# Reading a lysine-rich loop: an antibody against a CDGSH iron-sulfur protein

One lysine stands out at this site: it sits in a loop where both chains of the antibody reach it, and acidic, aromatic and greasy side chains share its surface. More lysines surround it, so the patch is strongly positive, with a few hydrophobic residues between the charges. The target is a CDGSH iron-sulfur domain-containing protein from the Terrabacteria group, a family known for holding an iron-sulfur cluster. The binder is an antibody Fv. Structures and outcomes here all come from a prediction model; no assay has measured any of this binding.

Target: MDNQIKINDNGPLAVNGDFQIMDSEGNEYPKKAKVYLCRCGLSNKKPFCDGSHKKGGFESSPRASE

Starting design: VH: QVQLQESGPGLVKPSETLSLTCTVSGGSIDNELDYFGWIRQPPGKGLEWIGSISDLLVTNYNPSLKSRVTISVDTSKNQFSLKMNSMTAADTAVYYCAREILIFVESPDDFGVQYKMYWGQGTLVTVSS VL: QSALTQPPSVSGAPGQRVAISCTGSSANSGGLSYFHWYQQLPRTAPKLLIYGDDKRHSGVPDRFSGSQSGTSASLVITGLQPEDEADYFCQSDYLGRGLYVFGTGTKVTVL

Backbone model:
Amino acid sequence: MDNQIKINDNGPLAVNGDFQIMDSEGNEYPKKAKVYLCRCGLSNKKPFCDGSHKKGGFESSPRASE
Amino acid sequence: QVQLQESGPGLVKPSETLSLTCTVSGGSIDNELDYFGWIRQPPGKGLEWIGSISDLLVTNYNPSLKSRVTISVDTSKNQFSLKMNSMTAADTAVYYCAREILIFVESPDDFGVQYKMYWGQGTLVTVSS
Amino acid sequence: QSALTQPPSVSGAPGQRVAISCTGSSANSGGLSYFHWYQQLPRTAPKLLIYGDDKRHSGVPDRFSGSQSGTSASLVITGLQPEDEADYFCQSDYLGRGLYVFGTGTKVTVL
Repeated sequence: MDNQIKINDNGPLAVNGDFQIMDSEGNEYPKKAKVYLCRCGLSNKKPFCDGSHKKGGFESSPRASE
Repeated sequence: QVQLQESGPGLVKPSETLSLTCTVSGGSIDNELDYFGWIRQPPGKGLEWIGSISDLLVTNYNPSLKSRVTISVDTSKNQFSLKMNSMTAADTAVYYCAREILIFVESPDDFGVQYKMYWGQGTLVTVSS
Repeated sequence: QSALTQPPSVSGAPGQRVAISCTGSSANSGGLSYFHWYQQLPRTAPKLLIYGDDKRHSGVPDRFSGSQSGTSASLVITGLQPEDEADYFCQSDYLGRGLYVFGTGTKVTVL
């Protein structure tokens, strides 16, 4: 299984694979095969996505290429 | 197929601590986020959210109750619990446990979220001397 | 305001249309997220009817529909049936604050 972070247009980071996700004190969140991290800042379950990006009209479509 | 069952005492004395447990059964999928909550309903009145904890240990509490409420989860037992300190007669209510499930649907130009919500049967907690 | 405002009661004859409003305030919160609707039959736990403003939960008849505009939401029941007599609650949460909020509840009476 490849470890991958995909940035969804107008949406969360899709984290797929064996990653450690830790708070600022180094405590690790429970592992899941796939999690979605908030980019919009509007989630009620931060740092994880809850779909609030759509309701809040979040717009961000970054590209790693020109 | 998702089932929740509250357990705990039906009678609590004033100033004592309420302790309730919810046993959860039923499956989940890899792309879902579980959010386990407690909601109460005083007799003849509306619903009041107490607080919730996710399977990724994110917690949120109703600010009006936060100082006396603790919610925890024990995944090895498929259980989550409520402790509420300093009970008064105003806390008499039916207490429900609930499971909110967010199911994520990823597509090239859309990121969808489906929502499911399951409730236990409720348990009446009376605060009386 | 911690609760969403609903009318205390609405009524209709069988076959008629009833609508239940659910109104919050965004003045101090930065907005409300999706609205959900629950039906509570007497002496039972609430059951999900509508989620995500306008999506019917599995098994919910087409006569139930939801909509949203601004800080308000509406549940509409067309073709009212005797079994629709129940309490109905809206629920939402304030964006970014982790604060779930229920509506005050509406009793639907079938005449």

The central lysine is K45. Binder residues carry the prefix H: or L: for heavy or light chain, and target residues carry none. Numbering runs sequentially along each chain, not by an antibody scheme.

In the starting design, H:E100 forms a salt bridge with K45, H:L33 and H:Y35 pack against it, and L:Y100 hydrogen-bonds to it. H:D55 pairs with K32, H:D110 with K54 and L:D53 with K55. Each round makes its edits on the running best.

## CDR-H3 over Y36 and C49

Round 1 makes H:F104->Y/H:Y115->R, both in CDR-H3. The pair is predicted to improve binding and becomes the running best. F104 packs on Y36 and C49; Y104 keeps that packing and adds a hydrogen bond to the backbone of C49. Y115 has no steady contact, while R115 lies near K45, a like charge that should not help. The likelier benefit is the tyrosine's added polar group, though the two edits are not separated.

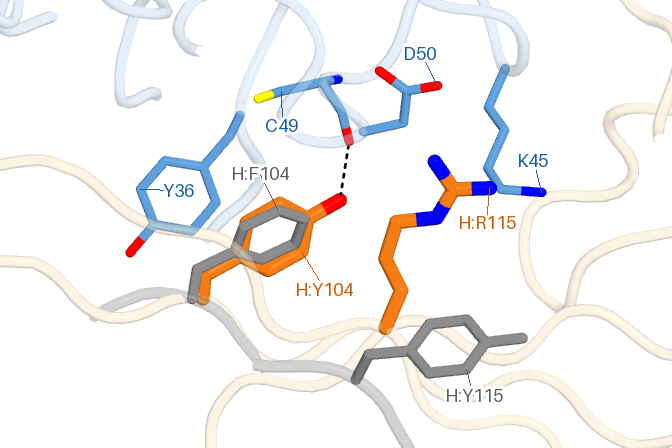
H:F104->Y and H:Y115->R near Y36, K45, C49 and D50, with the old side chains gray, the new ones orange and the target's residues blue. Dashes in these pictures mark polar contacts in a single prediction; only those that persist from model to model count as bonds in the text.

Round 2 tries H:L33->D in CDR-H1 with L:G96->V in CDR-L3. It comes out level with the running best, which stays unchanged. L33 packs on F48; D33 gives that up for a salt bridge with K32. V96 keeps the backbone hydrogen bonds to L42 and N44 and adds packing on L42. One plausible reading is that the new charge pairing only repays the lost hydrophobic contact.

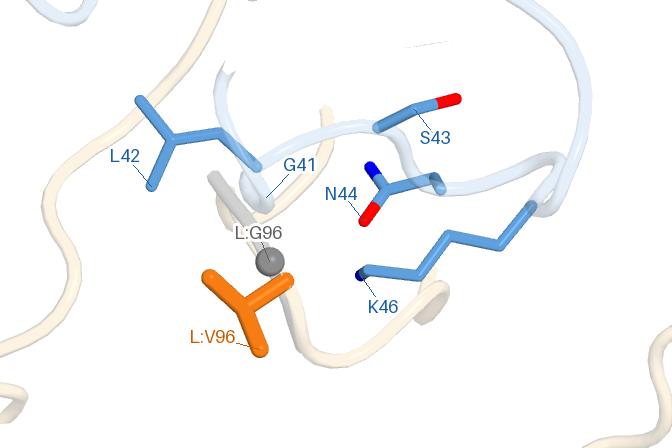
L:G96->V beside G41, L42, S43, N44 and K46.

Round 3 combines H:Y104->L with L:Y94->V in CDR-L3. The pair scores below the running best in the prediction, so neither edit is kept. L104 still packs on Y36 and C49 but loses the hydrogen bond to C49's backbone, and H:L102 nearby loses its packing on K45. V94 retains the backbone hydrogen bond to N44. Leucine has no polar group to replace the tyrosine's, which may explain part of the drop.

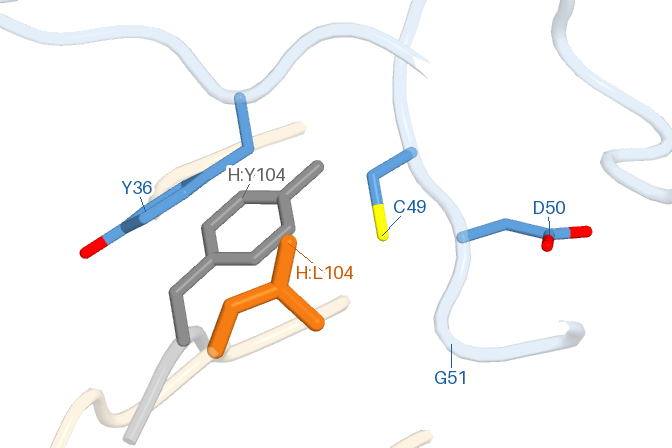
H:Y104->L beside Y36, C49, D50 and G51.

## The K54 and K55 side

Round 4 changes H:G112->P in CDR-H3 and L:D53->Y in CDR-L2. Binding is predicted to be far worse, and the running best stands. G112 has only a marginal contact with K54, and P112 has none that lasts. D53 forms a salt bridge with K55; Y53 makes no steady contact, and the neighboring L:Q68 also loses its hydrogen bond to K55. Losing a negative charge opposite a lysine is a likely cost, but the proline may contribute too.

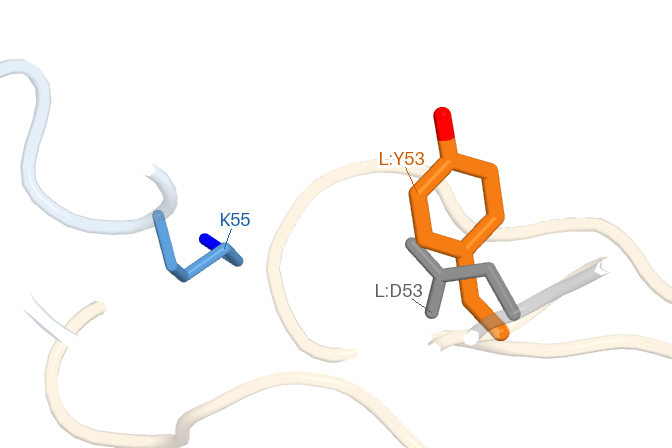
L:D53->Y beside K55.

Round 5 brings together H:L33->M, H:V105->I and H:G112->F. This set comes out ahead in the prediction, and all three edits carry forward. M33 packs on F48 just as L33 does, and position 105 touches nothing steadily before or after. The new contact comes from F112, which packs on K54. A large aromatic ring can cover the long carbon chain of a lysine, a reasonable but unisolated explanation.

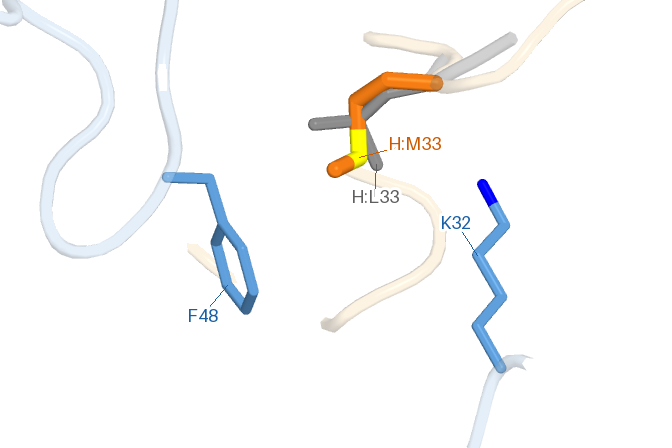
H:L33->M beside K32 and F48.

Round 6 pairs H:V113->L in CDR-H3 with L:L95->W in CDR-L3. The result is predicted to bind far worse, and both edits are dropped. L113 keeps the valine's packing on D50 and G51. L95 packs on L42, S52 and K55; W95 holds L42 and K55, swaps S52 for G56, and L:Q68 loses its hydrogen bond to K55. Tryptophan may simply be too bulky for this spot.

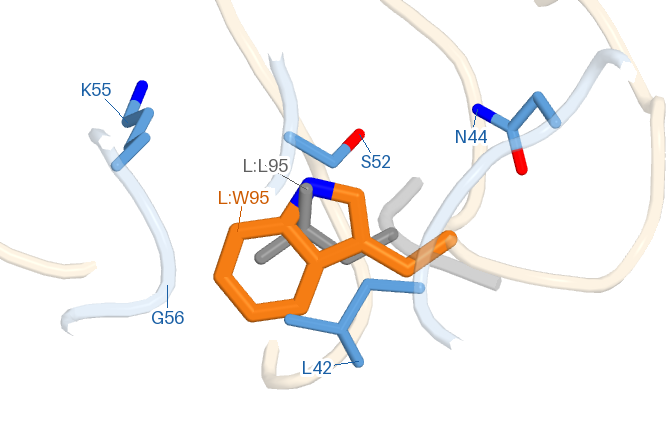
L:L95->W beside L42, N44, S52, K55 and G56.

Round 7 tests H:Y104->F/H:F112->I/L:D93->S. The triple scores far below the running best in the prediction, and nothing carries over. F104 keeps packing on Y36 and C49 without the hydrogen bond to C49's backbone. I112 loses the contact with K54. S93 keeps the hydrogen bond to N44 and removes a like charge near D50, yet that brings no visible rescue. The smaller, non-aromatic isoleucine probably covers K54 less well, but the three effects cannot be told apart.

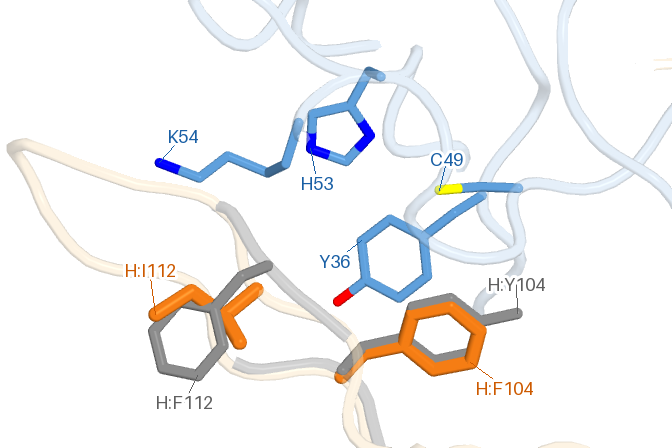
H:Y104->F and H:F112->I beside Y36, C49, H53 and K54.

## CDR-H2 and the N44 loop

Round 8 makes H:L56->I in CDR-H2 and L:G96->P/L:R97->K in CDR-L3. Binding is predicted to be worse, so the running best remains. I56 packs on P30, K32 and F48 exactly as L56 does. P96 loses the backbone hydrogen bonds to L42 and N44, and K97 loses its own to N44. L:Y34 gains hydrogen bonds to the backbones of G51 and K55, evidently not enough to compensate. The lost backbone bonding is the likeliest cause, since proline restricts how the loop can sit.

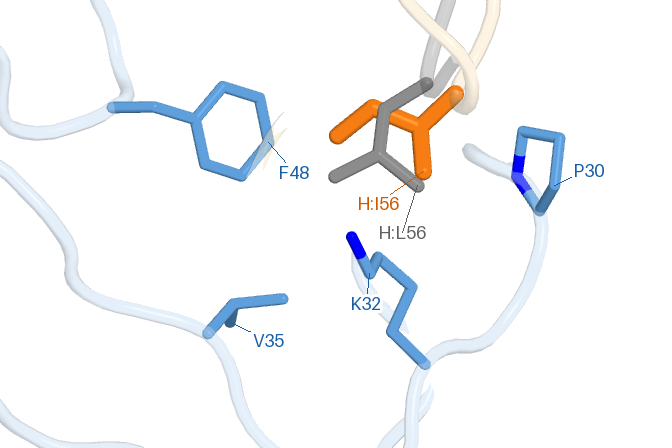
H:L56->I beside P30, K32, V35 and F48.

Round 9 keeps to CDR-L3 with L:R97->K/L:G98->P. The prediction puts it level with the running best, which does not change. K97 makes the same backbone hydrogen bond to N44 as R97. G98 also bonds to N44 through its backbone, whereas P98 packs on N44 instead. That packing may offset the lost bond.

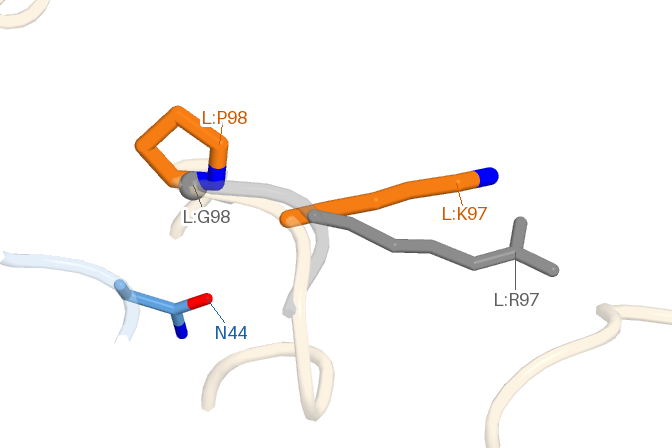
L:R97->K and L:G98->P beside N44.

## CDR-H3 against the K6 and K34 strands

Round 10 joins H:E106->Y in CDR-H3 to L:R97->L in CDR-L3. The double edit is predicted to impair binding badly, and it is set aside. E106 forms salt bridges with K6 and K34 and a hydrogen bond to Y36. Y106 hydrogen-bonds to K34 and packs on K34 and Y36, but both salt bridges are gone. L97 keeps the backbone hydrogen bond to N44. A neutral tyrosine cannot stand in for a negative charge between two lysines, which probably accounts for much of the fall.

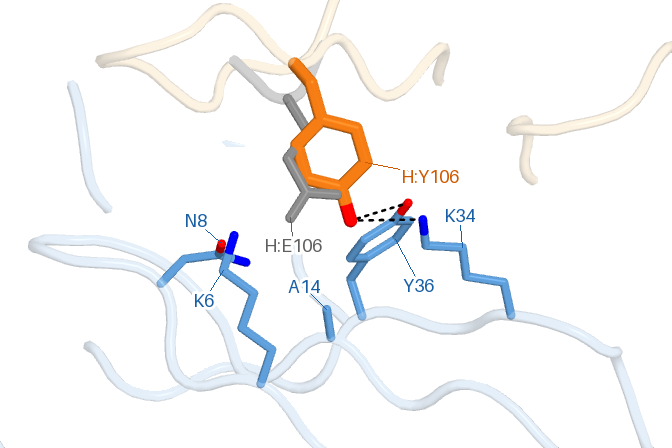
H:E106->Y beside K6, N8, A14, K34 and Y36.

## Light-chain contacts and K45

Round 11 takes L:L95->Q and L:Y100->N, both in CDR-L3. Together they come out behind in the prediction, and the running best holds. Q95 gains a hydrogen bond to the backbone of S52 and still packs on S52 and K55, but no longer on L42. N100 loses the hydrogen bond that Y100 makes to K45. Swapping a hydrophobic side chain for a polar one beside L42 is a plausible cost, with the loss at K45 another candidate.

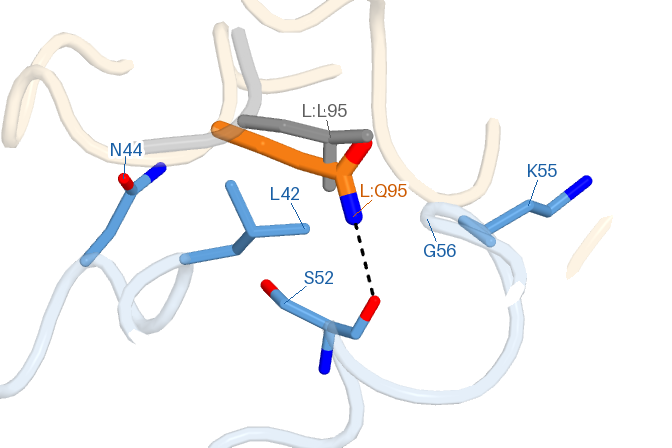
L:L95->Q beside L42, N44, S52, K55 and G56.

Round 12 edits H:Y35->D in CDR-H1 and L:Y34->W in CDR-L1. The pair is predicted to bind better, and both edits join the running best. Y35 packs on K45; D35 does too and adds a salt bridge with it. Y34 packs on K55, while W34 reaches both K54 and K55. H:M33 also gains packing on K45. Opposite charge at K45 is a likely help, and the broader aromatic surface may be another; neither is tested alone.

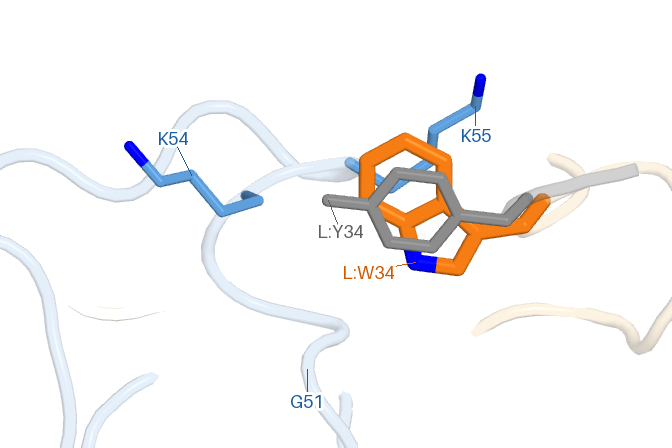
L:Y34->W beside G51, K54 and K55.

## Loop edges and the CDR-H3 stem

Round 13 changes H:Q114->L in CDR-H3, L:H57->P in CDR-L2 and L:R97->S in CDR-L3. It is predicted to bind about as well as the running best, which stays put. Positions H:114 and L:57 have no steady target contact before or after. S97 keeps the backbone hydrogen bond to N44, so the contacts give little reason for a shift.

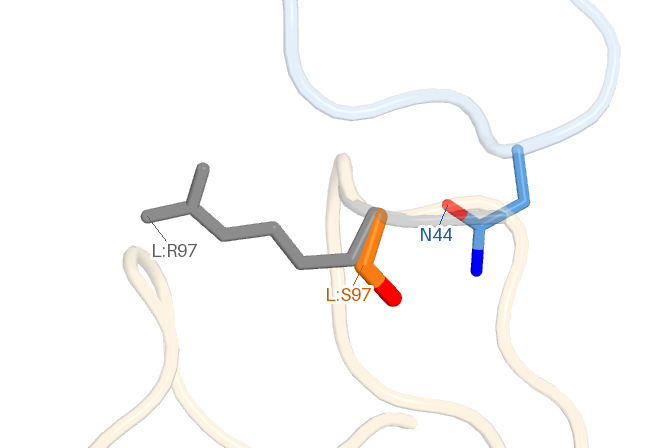
L:R97->S beside N44.

Round 14 sets H:T59->I in CDR-H2 alongside L:R97->S again. Once more the prediction shows no real difference, and the edits are not adopted. Neither T59 nor I59 holds a steady contact, and S97 again bonds to N44 through its backbone. That bond does not appear to need the arginine side chain.

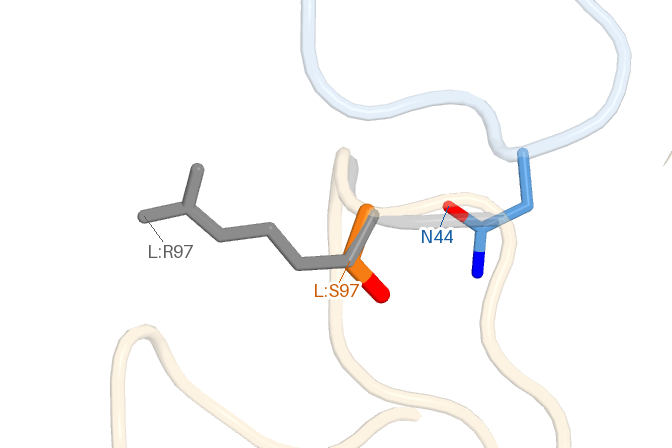
L:R97->S beside N44, in the pairing with H:T59->I.

Round 15 combines H:V113->R with L:L95->V/L:Y100->V. Binding is predicted to be far worse, and the running best is kept. V113 packs on D50 and G51; R113 holds neither steadily, despite its charge being opposite to D50's. V95 keeps L42 but loses S52 and K55, and V100 loses the hydrogen bond to K45. Elsewhere H:M33 releases K45 and F48, and H:E100 loses its salt bridge with K45. With so much lost at once, no single edit can be blamed.

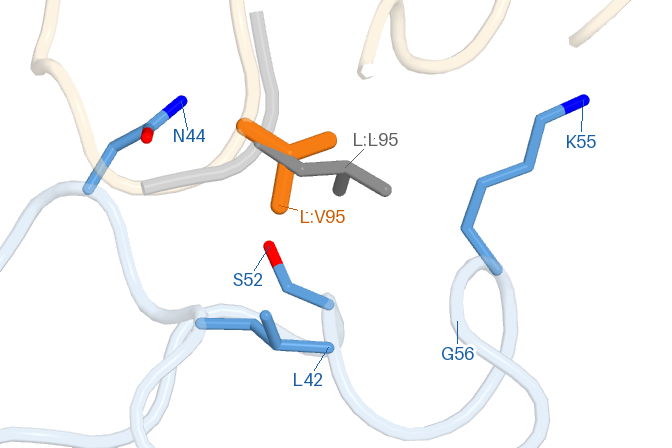
L:L95->V beside L42, N44, S52, K55 and G56.

The overall best is therefore the design from Round 12, predicted to bind far better than the starting one.

Final design: VH: QVQLQESGPGLVKPSETLSLTCTVSGGSIDNEMDDFGWIRQPPGKGLEWIGSISDLLVTNYNPSLKSRVTISVDTSKNQFSLKMNSMTAADTAVYYCAREILIYIESPDDFFVQRKMYWGQGTLVTVSS VL: QSALTQPPSVSGAPGQRVAISCTGSSANSGGLSWFHWYQQLPRTAPKLLIYGDDKRHSGVPDRFSGSQSGTSASLVITGLQPEDEADYFCQSDYLGRGLYVFGTGTKVTVL

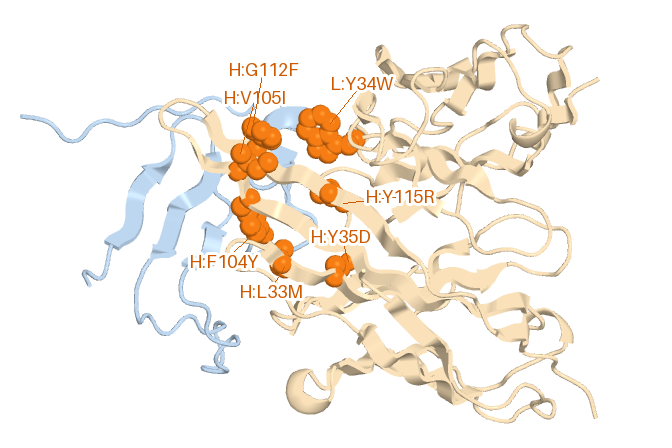
The whole final complex, with the target pale blue, the binder pale orange and the side chains that differ from the start shown as orange spheres.

## What this target wants from a binder

The predictions favor negative charge placed against the lysines. H:D35 and H:E100 pair with K45, H:E106 with K6 and K34, H:D55 with K32, H:D110 with K54 and L:D53 with K55. Replacing E106 or D53 with tyrosine coincides with large predicted losses, though each swap has a partner edit. An extra acid is not always a gain: H:D33 reaches K32 but leaves F48, and its round comes out level.

Between the charges, the site favors fitted hydrophobic and aromatic side chains. Tyrosine looks best at H:104, where it packs on Y36 and C49 and bonds to C49's backbone; the rounds with leucine or a return to phenylalanine both fall behind. Phenylalanine at H:112 and tryptophan at L:34 cover K54, and the latter K55 as well. Leucine at L:95 seems well sized, since the rounds with tryptophan, glutamine and valine all score lower. L:Y100 is best left in place for K45, though it is only ever changed together with L:95.

Along N44, the CDR-L3 backbone matters more than some of its side chains. L:97 tolerates serine in two level rounds, while proline at L:96 is a risk because backbone bonds to L42 and N44 vanish with it. What to avoid, then, is removing acids that face lysines, disturbing L:95, or trading the aromatic cover on K54 for something smaller. Most of these edits are tested in company, so each lesson is a lead for single-edit tests, not a settled rule.